# Substitutions in a nanobody against thioredoxin

Target, thioredoxin: MSAGGNCGACKQPLWPDQVLELTDQSFAAHTGRSDLPVLVDFWASWCGPCKMMAPQFEQAAKDWRGKVRFAKLNTEQAQGPASQFGIRSIPTMILFQNGREVARQSGAMNQAQISQWLQSKGIR

Starting nanobody (the binder), numbered sequentially rather than by an antibody scheme: DVQLVESGGGLVQPGGSLRLSCAASESVLSEWDVAWYRQGPGEQRELVAVIMISGILYYADSVKGRFTISRDNAKNMVYLLMSNLRPEDTAVYYCNRIPRGPWGQGTQVTVSS

A model of the two together, with the target as the first chain:
């Protein structure tokens, strides 16, 4: 029998106040098996606009707790998903529902802009 | 995958200049953030400079003020103009997109001491 059932579907680590860090290995399960939309920030440590956006993204994650799961992917360390989804510049946010990309936005956004963007995509 | 080809390396005296070129197999360089990296003898590959689609530039502290990254969209080229070269700049130089794709062969820059 399967050991303990589908742990990814049922028992994710706490989706916390803060943003979950994804890897090549964890990306598909977290975006594909989420019962809530997942917003992923594709970033890199050398990227000034990415670093300016990070605290804004974290605040938006708190604002949207229970409605949208927030995650980030370091494109220097995890190249698979960035290539799969055709990331051409950073920062880029992609909104996933049921493992499918439903929207994306390139360029840094502040907390209010992130919230307005999510609302414009019908998230509530 | 789109292949990037580096060129323009060579032997140069300290204080000299070289311009490296980064070409793509397809006309896509204007659509990517593009970076130059280098790897010196016995060292890890390090990021040198980035030109973003937005026009924002990044330079490593070791090259700031001496190197200039630029893009010519009409020619589908990215350049690294290296001025006031030092022996420490000796390395194989690579360009790549951001996020990184496959590495090319690179181009050797040797600054004679």
């Amino acid at each position: 029998m399967s050991a303990g059932g589908n742990c990814g579907a049922c028992k994710q680590p706490l989706w916390p106040d803060q943003v979950l860090e994804l890897t090549d290995q964890s990306f598909a399960a977290h975006t594909g098996r989420s019962d809530l939309p997942v917003l992923v920030d594709f970033w890199a440590s050398w990227c000034g606009p990415c670093k300016m956006m990070a605290p804004q993204f974290e605040q938006a994650a708190k604002d949207w707790r229970g409605k949208v799961r927030f995650a980030k992917l370091n494109t220097e360390q995890a190249q698979g998903p960035a290539s799969q989804f055709g990331i051409r510049s950073i920062p880029t946010m992609i909104l996933f529902q049921n493992g499918r990309e439903v929207a994306r936005q390139s360029g840094a956004m502040n907390q209010a802009q992130i919230s307005q963007w999510l609302q414009s995509k019908g998230i509530r | 995958d789109v292949q990037l080809v580096e060129s323009g390396g060579g032997l140069v005296q300290p204080g000299g200049s070289l311009r490296l070129s980064c070409a793509a197999s397809e006309s896509v360089l204007s659509e990517w953030d593009v970076a130059w990296y280098r790897q010196g003898p016995g060292e890890q590959r390090e990021l040198v400079a980035v030109i973003m689609i937005s026009g924002i530039l990044y330079y490593a502290d070791s090259v700031k003020g001496r190197f200039t990254i630029s893009r010519d969209n009409a020619k589908n080229m990215v350049y690294l103009l290296m001025s006031n070269l030092r022996p420490e700049d000796t390395a194989v130089y690579y360009c790549n997109r951001i996020p990184r794709g496959p590495w090319g062969q690179g181009t050797q820059v040797t600054v004679s001491s």

All structures and all gains or losses in binding were computed, and none was checked by experiment.

## Candidate 1: Y58H and I98F

In the starting design, which served as the first baseline, Y58 in CDR2 rested against target W46, and I98 in CDR3 touched target W46 and I90. Replacing both was predicted to be damaging. No reliable binding pose emerged. Phenylalanine may have crowded the space at 98, but its effect could not be separated from that of the histidine.

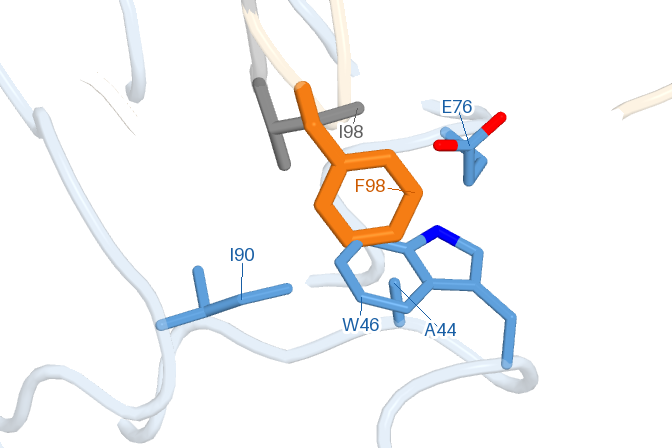
I98F on the baseline pose near target W46 and I90, with the old side chain gray, the new one orange and target residues blue. Here and below, any dashes link polar atoms that lie close in one sampled model; the description keeps to bonds found in a majority of the models.

## Candidate 2: Y58P

Here only the binder's Y58, lying against target W46, was replaced. The substitution was predicted to be tolerated, and the baseline stayed. Proline merely grazed W46, suggesting that an aromatic ring at 58 was dispensable.

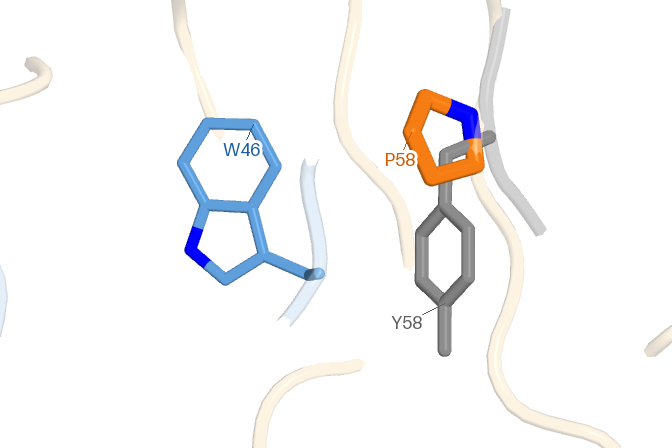
Y58P beside target W46.

## Candidate 3: Y58K, I98L and P99Y

This candidate altered the binder's Y58 and I98, both on target W46, along with CDR3 residue P99, which met target A82 and I87. The prediction was that the trio would be damaging. The complex could not be modelled with confidence. A new charge beside W46 or a reshaped, bulkier CDR3 could each have been responsible.

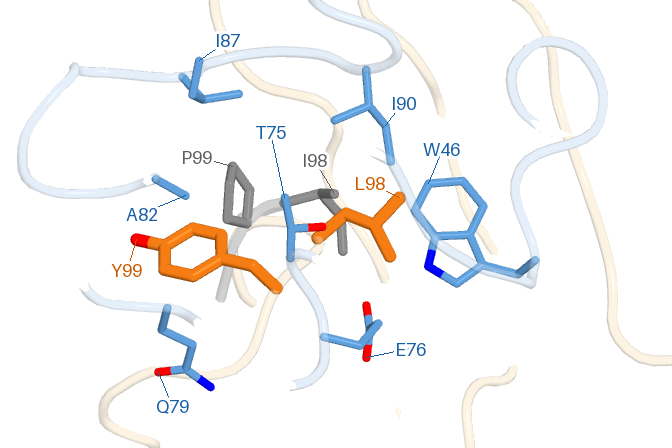
P99Y and I98L on the baseline pose near target W46, A82, I87 and I90.

## Candidate 4: W32L and D33A

In CDR1, W32 lay against target R88. Its neighbor D33 formed a backbone-to-backbone hydrogen bond with R88, touched target S89 and hydrogen-bonded to the backbone of target I90. The pair was predicted to be tolerated and was not adopted. Neither new residue kept a steady contact, and the binder sat in a different pose, so the tie did not show that these contacts were expendable in the original one.

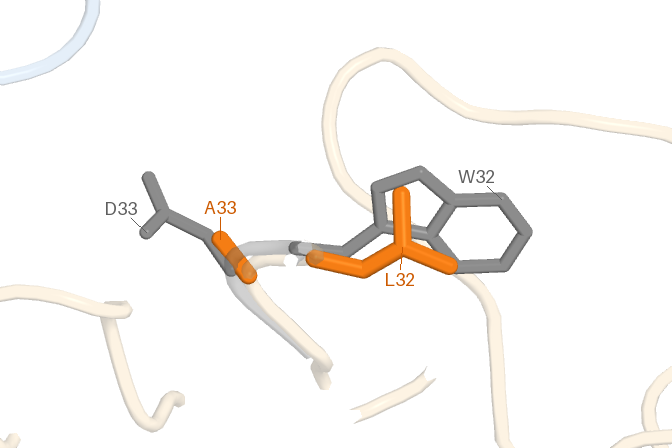
D33A and W32L with the earlier binder overlaid, and no target residue near enough to be drawn.

## Candidate 5: D33R and P99L

The binder's D33 ran along target R88, S89 and I90, while P99 sat against target A82 and I87. Together the substitutions were predicted to be damaging, and the pose became uncertain. A long cation near target R88 was a plausible cause, though leucine may have contributed.

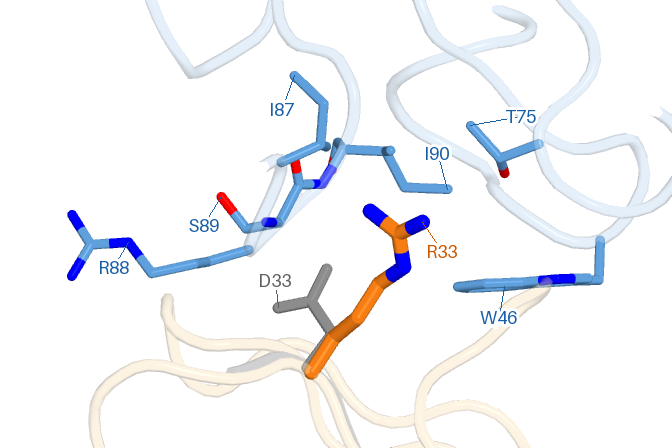
D33R on the baseline pose near target R88, S89 and I90.

## Candidate 6: D33E

This substitution kept the charge of the binder's D33, hydrogen-bonded to the target backbone at R88 and I90, and added one methylene. It was predicted to be damaging, with no dependable pose. Negative charge was evidently not enough: aspartate's shorter reach probably placed its carboxylate where the I90 backbone could meet it.

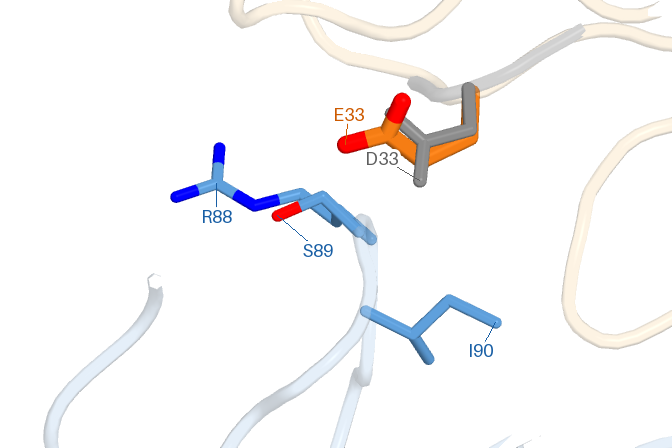
D33E on the baseline pose near target R88, S89 and I90.

## Candidate 7: V50Q and M52L

In CDR2, V50 pressed against target W46, and M52 only brushed target W46, C47 and I90. The double substitution came out as damaging in the prediction. With no credible pose, the cause stayed open, although a polar amide at 50 may have suited the tryptophan ring less well than valine did.

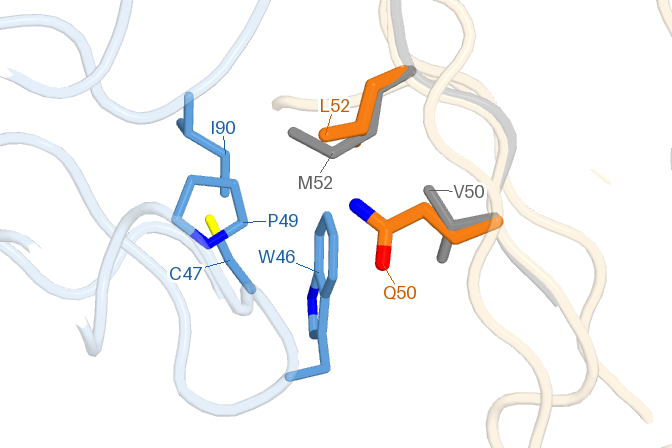
V50Q and M52L on the baseline pose near target W46, C47, P49 and I90.

## Candidate 8: W32F

The binder's W32, resting on target R88, was exchanged for a smaller aromatic residue. This was predicted to be tolerated, leaving the baseline in place. F32 still lay against R88, so a single ring seemed sufficient to cover the arginine.

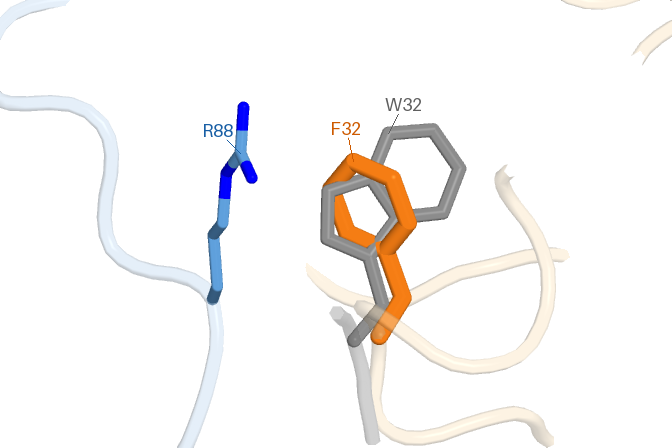
W32F beside target R88.

## Candidate 9: D33K

Lysine reversed the charge of the binder's D33, which lay along target R88 to I90. A damaging effect was predicted, and the binder found no convincing placement. Like glutamate, lysine was probably too long for the site, and it could not accept a hydrogen bond from the I90 backbone.

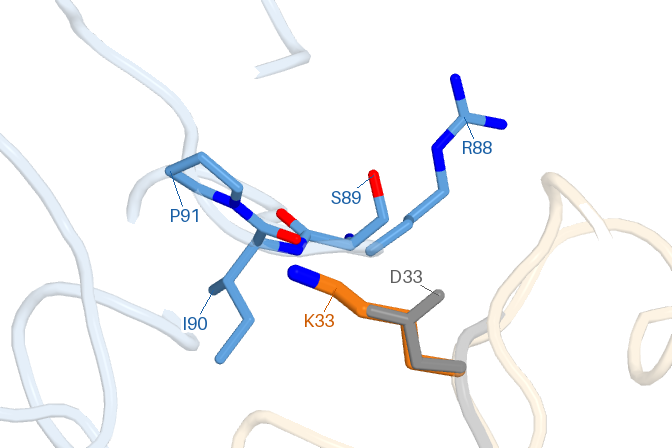
D33K on the baseline pose near target R88, S89 and I90.

## Candidate 10: V50T and Y58N

The binder's V50 and Y58 both contacted target W46. Making them small and polar was predicted to be damaging. No pose could be trusted. Since proline had been accepted at 58, added polarity around W46 seemed a likelier explanation than loss of the ring alone.

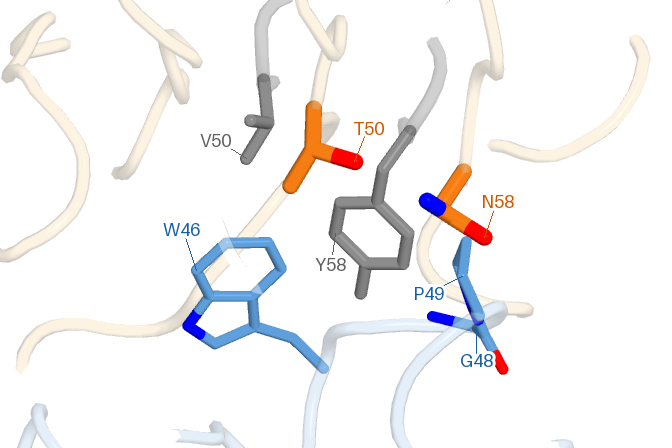
Y58N and V50T near target W46, G48 and P49.

## Candidate 11: D33W and R100Y

Besides replacing the binder's D33 at target R88 to I90, this candidate changed R100 in CDR3, which formed a salt bridge with target E76 and a hydrogen bond to its backbone. The combination was predicted to be damaging and yielded no reliable complex. Two charged anchors had become neutral rings, and either loss might have sufficed.

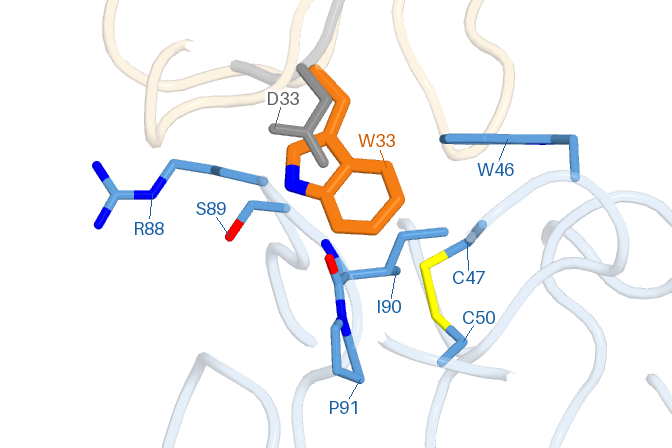
D33W on the baseline pose near target W46, R88, S89 and I90.

## Candidate 12: E31H, I98F and P99F

E31 in CDR1 formed a salt bridge with target R88. The binder's I98 touched target W46 and I90, and P99 touched target A82 and I87. These three substitutions were predicted to be damaging. The pose was unresolved, perhaps because the salt bridge was removed or because adjacent phenylalanines overfilled the CDR3 site.

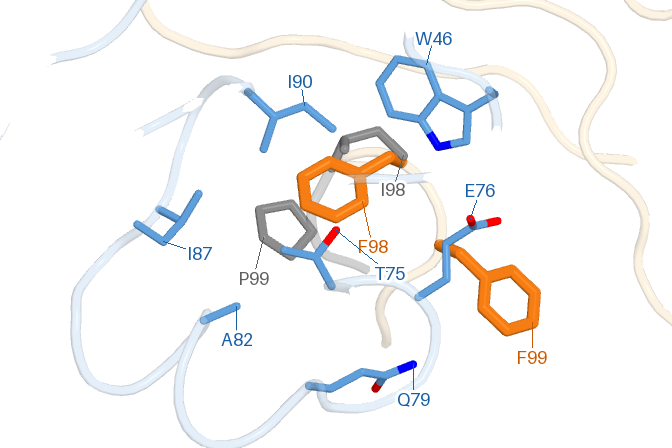
I98F and P99F near target W46, A82, I87 and I90.

## Candidate 13: I98G

Glycine removed the binder side chain that had rested on target W46 and I90. The substitution was predicted to be advantageous, and this candidate became the baseline. G98 made no steady contact, but the binder's Y37 gained a hydrogen bond to target E76, and P99 now lay against target T75, E76 and Q79. A more flexible CDR3 may have settled differently, which would make the benefit indirect.

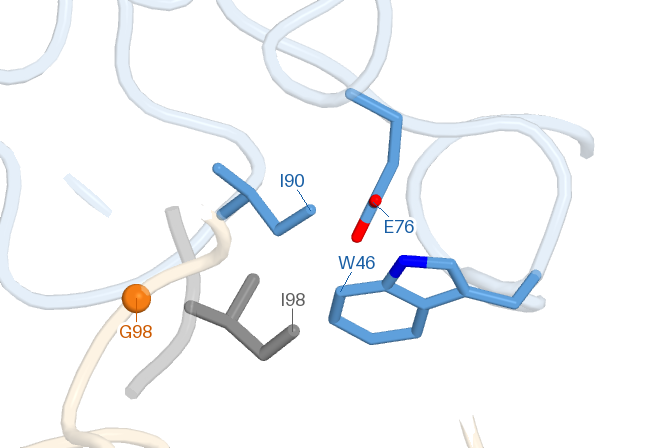
I98G near target W46, E76 and I90.

## Candidate 14: E31D, W32L and P99R

In the G98 baseline, E31 paired with target R88, W32 lay against that arginine, and P99 met target T75, E76 and Q79. Changing all three was predicted to be severely damaging. No well-defined pose remained. A shorter acid and a missing ring may together have loosened the hold on R88, though the arginine at 99 could also have interfered.

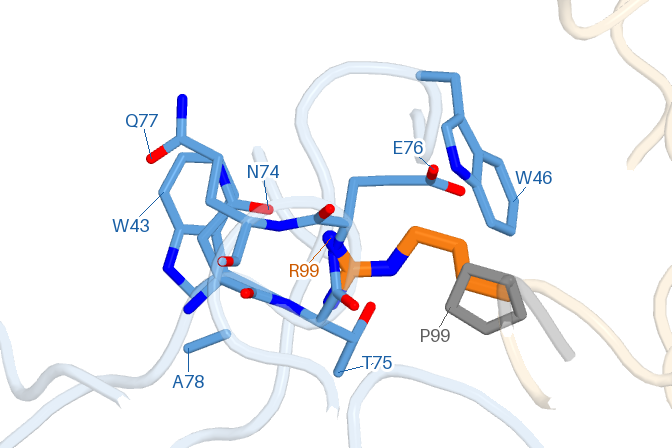
P99R on the baseline pose near target W46, T75 and E76.

## Candidate 15: M52W

The binder's M52 now nestled against target W46, P49 and I90. Tryptophan in its place was predicted to be highly damaging, and the binder could not be placed reliably. The rigid indole was probably too large for a space that a slender, flexible chain could enter.

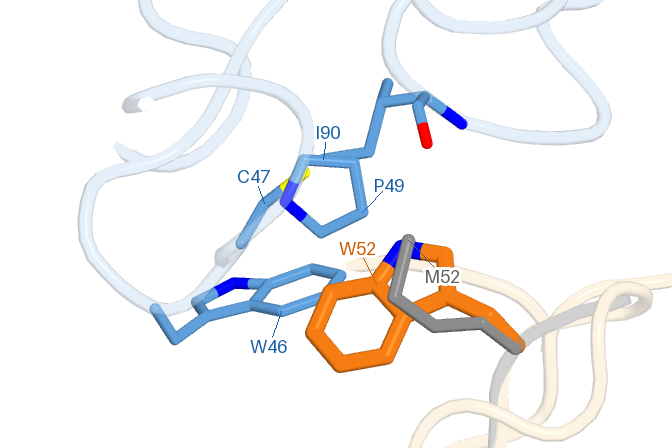
M52W on the baseline pose near target W46, C47, P49 and I90.

## Candidate 16: D33S and Y58F

The binder's D33 still bonded to the target backbone at R88 and I90, and Y58 still touched target W46. The prediction marked this pair as strongly damaging, with no trustworthy pose. Given that 58 had accepted proline, suspicion fell on the lost carboxylate at 33, although neither substitution was tested alone.

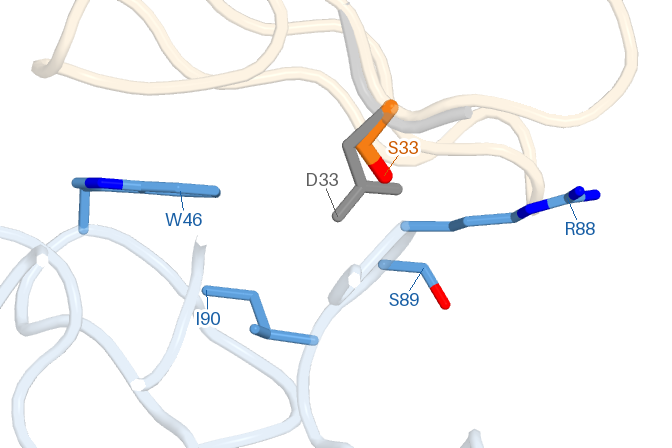
D33S on the baseline pose near target W46, R88, S89 and I90.

## Candidate 17: W32Y and P99V

The binder's W32 covered target R88, and P99 lay against target T75, E76 and Q79. The pair was predicted to be highly advantageous and became the new baseline, with G98 retained.

Y32 kept the contact with R88 and added a hydrogen bond to it, while V99 touched target T75, I87 and I90. Elsewhere in the binder, D33 reached target W46, M52 reached target C47, and R100 regained its hydrogen bond to the target E76 backbone. The Y37 bond to E76 and a contact between R100 and Q79 disappeared. Tyrosine's hydroxyl and valine's fit against the two isoleucines were both plausible contributors, but their shares were unknown.

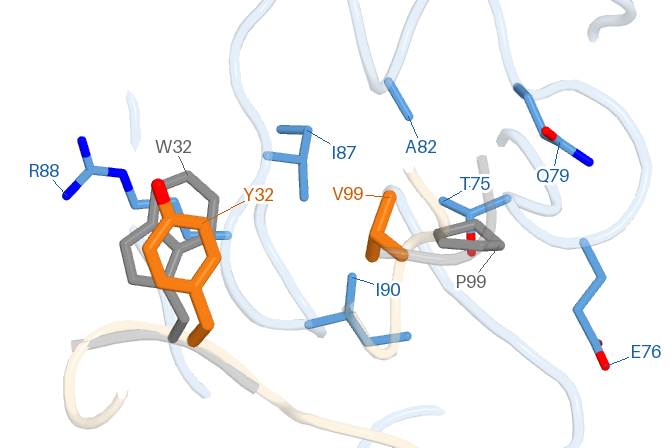
P99V and W32Y near target T75, I87, R88 and I90.

## Candidate 18: V34M, M52Q and G98I

V34 in CDR1 had no steady target contact. The binder's M52 touched target W46, C47 and P49, and G98 only skimmed W46. The three substitutions were predicted to be advantageous together and were carried forward.

Q52 stayed against W46 and hydrogen-bonded to the target I90 backbone. The restored I98 touched target W46 and I90, and both I98 and R100 made backbone hydrogen bonds to target Q79. V99 gained target A82 and S83 while leaving T75. The hydrogen bond from Y32 to R88 and the contact of D33 with W46 were lost. M34 made no steady contact, so any role it had was unexplained. The new hydrogen bonds may have driven the gain, and isoleucine may have fitted better beside valine than beside proline, but no substitution was isolated.

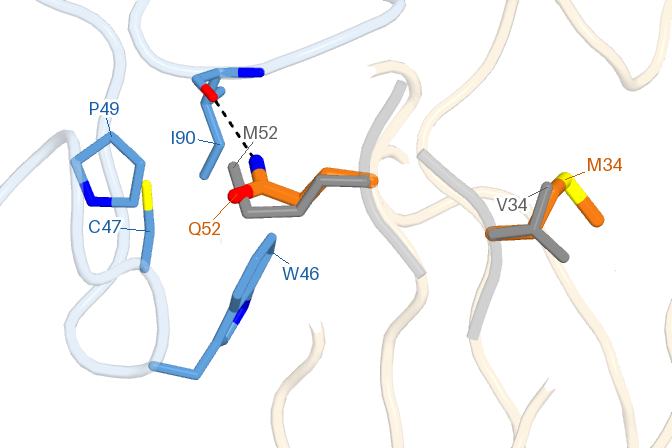
M52Q and V34M, with target W46, C47, P49 and I90.

## The resulting design

Candidate 18 was the best overall, with a confidently modelled interface and far better predicted binding than the start. It carried W32Y, V34M, M52Q and P99V, with position 98 back at isoleucine.

Final sequence: DVQLVESGGGLVQPGGSLRLSCAASESVLSEYDMAWYRQGPGEQRELVAVIQISGILYYADSVKGRFTISRDNAKNMVYLLMSNLRPEDTAVYYCNRIVRGPWGQGTQVTVSS

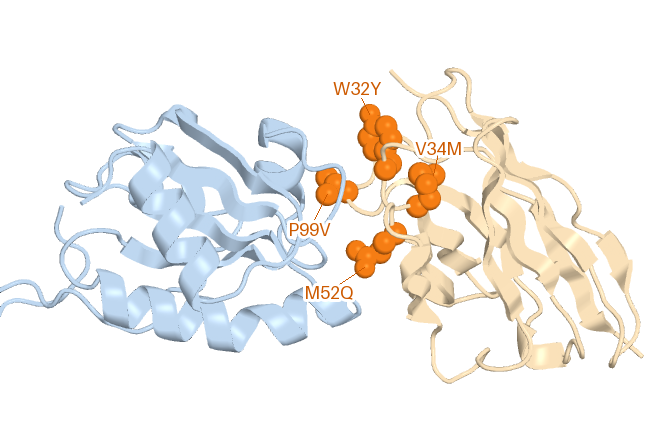
The whole final complex, with the target pale blue, the binder pale orange and side chains that differ from the start as orange spheres.

## What the predictions favored for this target

At target R88 to I90, the predictions favored an acid at binder position 31 to pair with R88, an aromatic ring at 32 to lie against it, and a short aspartate at 33 to meet the backbone. The binder's I53 added contact with target S89.

Around target W46, they favored a largely nonpolar surround from the binder's L47, V50, Y58 and I98, with I56 on nearby target P49. The ring at 58 was replaceable by proline. The best design had glutamine at 52, slim enough to lie against W46 and polar enough to bond to the I90 backbone.

In CDR3, the favored combination placed a compact valine at 99 against target A82, S83 and I87, and kept R100 paired with target E76. Position 98 depended on context: glycine was preferred beside P99, while isoleucine returned alongside V99, Q52 and M34.

The clearest things to avoid, by prediction, were longer side chains of either charge at 33 and tryptophan at 52. Large aromatics at 98 or 99 and small polar residues at 50 and 58 also fared poorly, though only in combinations that left the individual cause uncertain.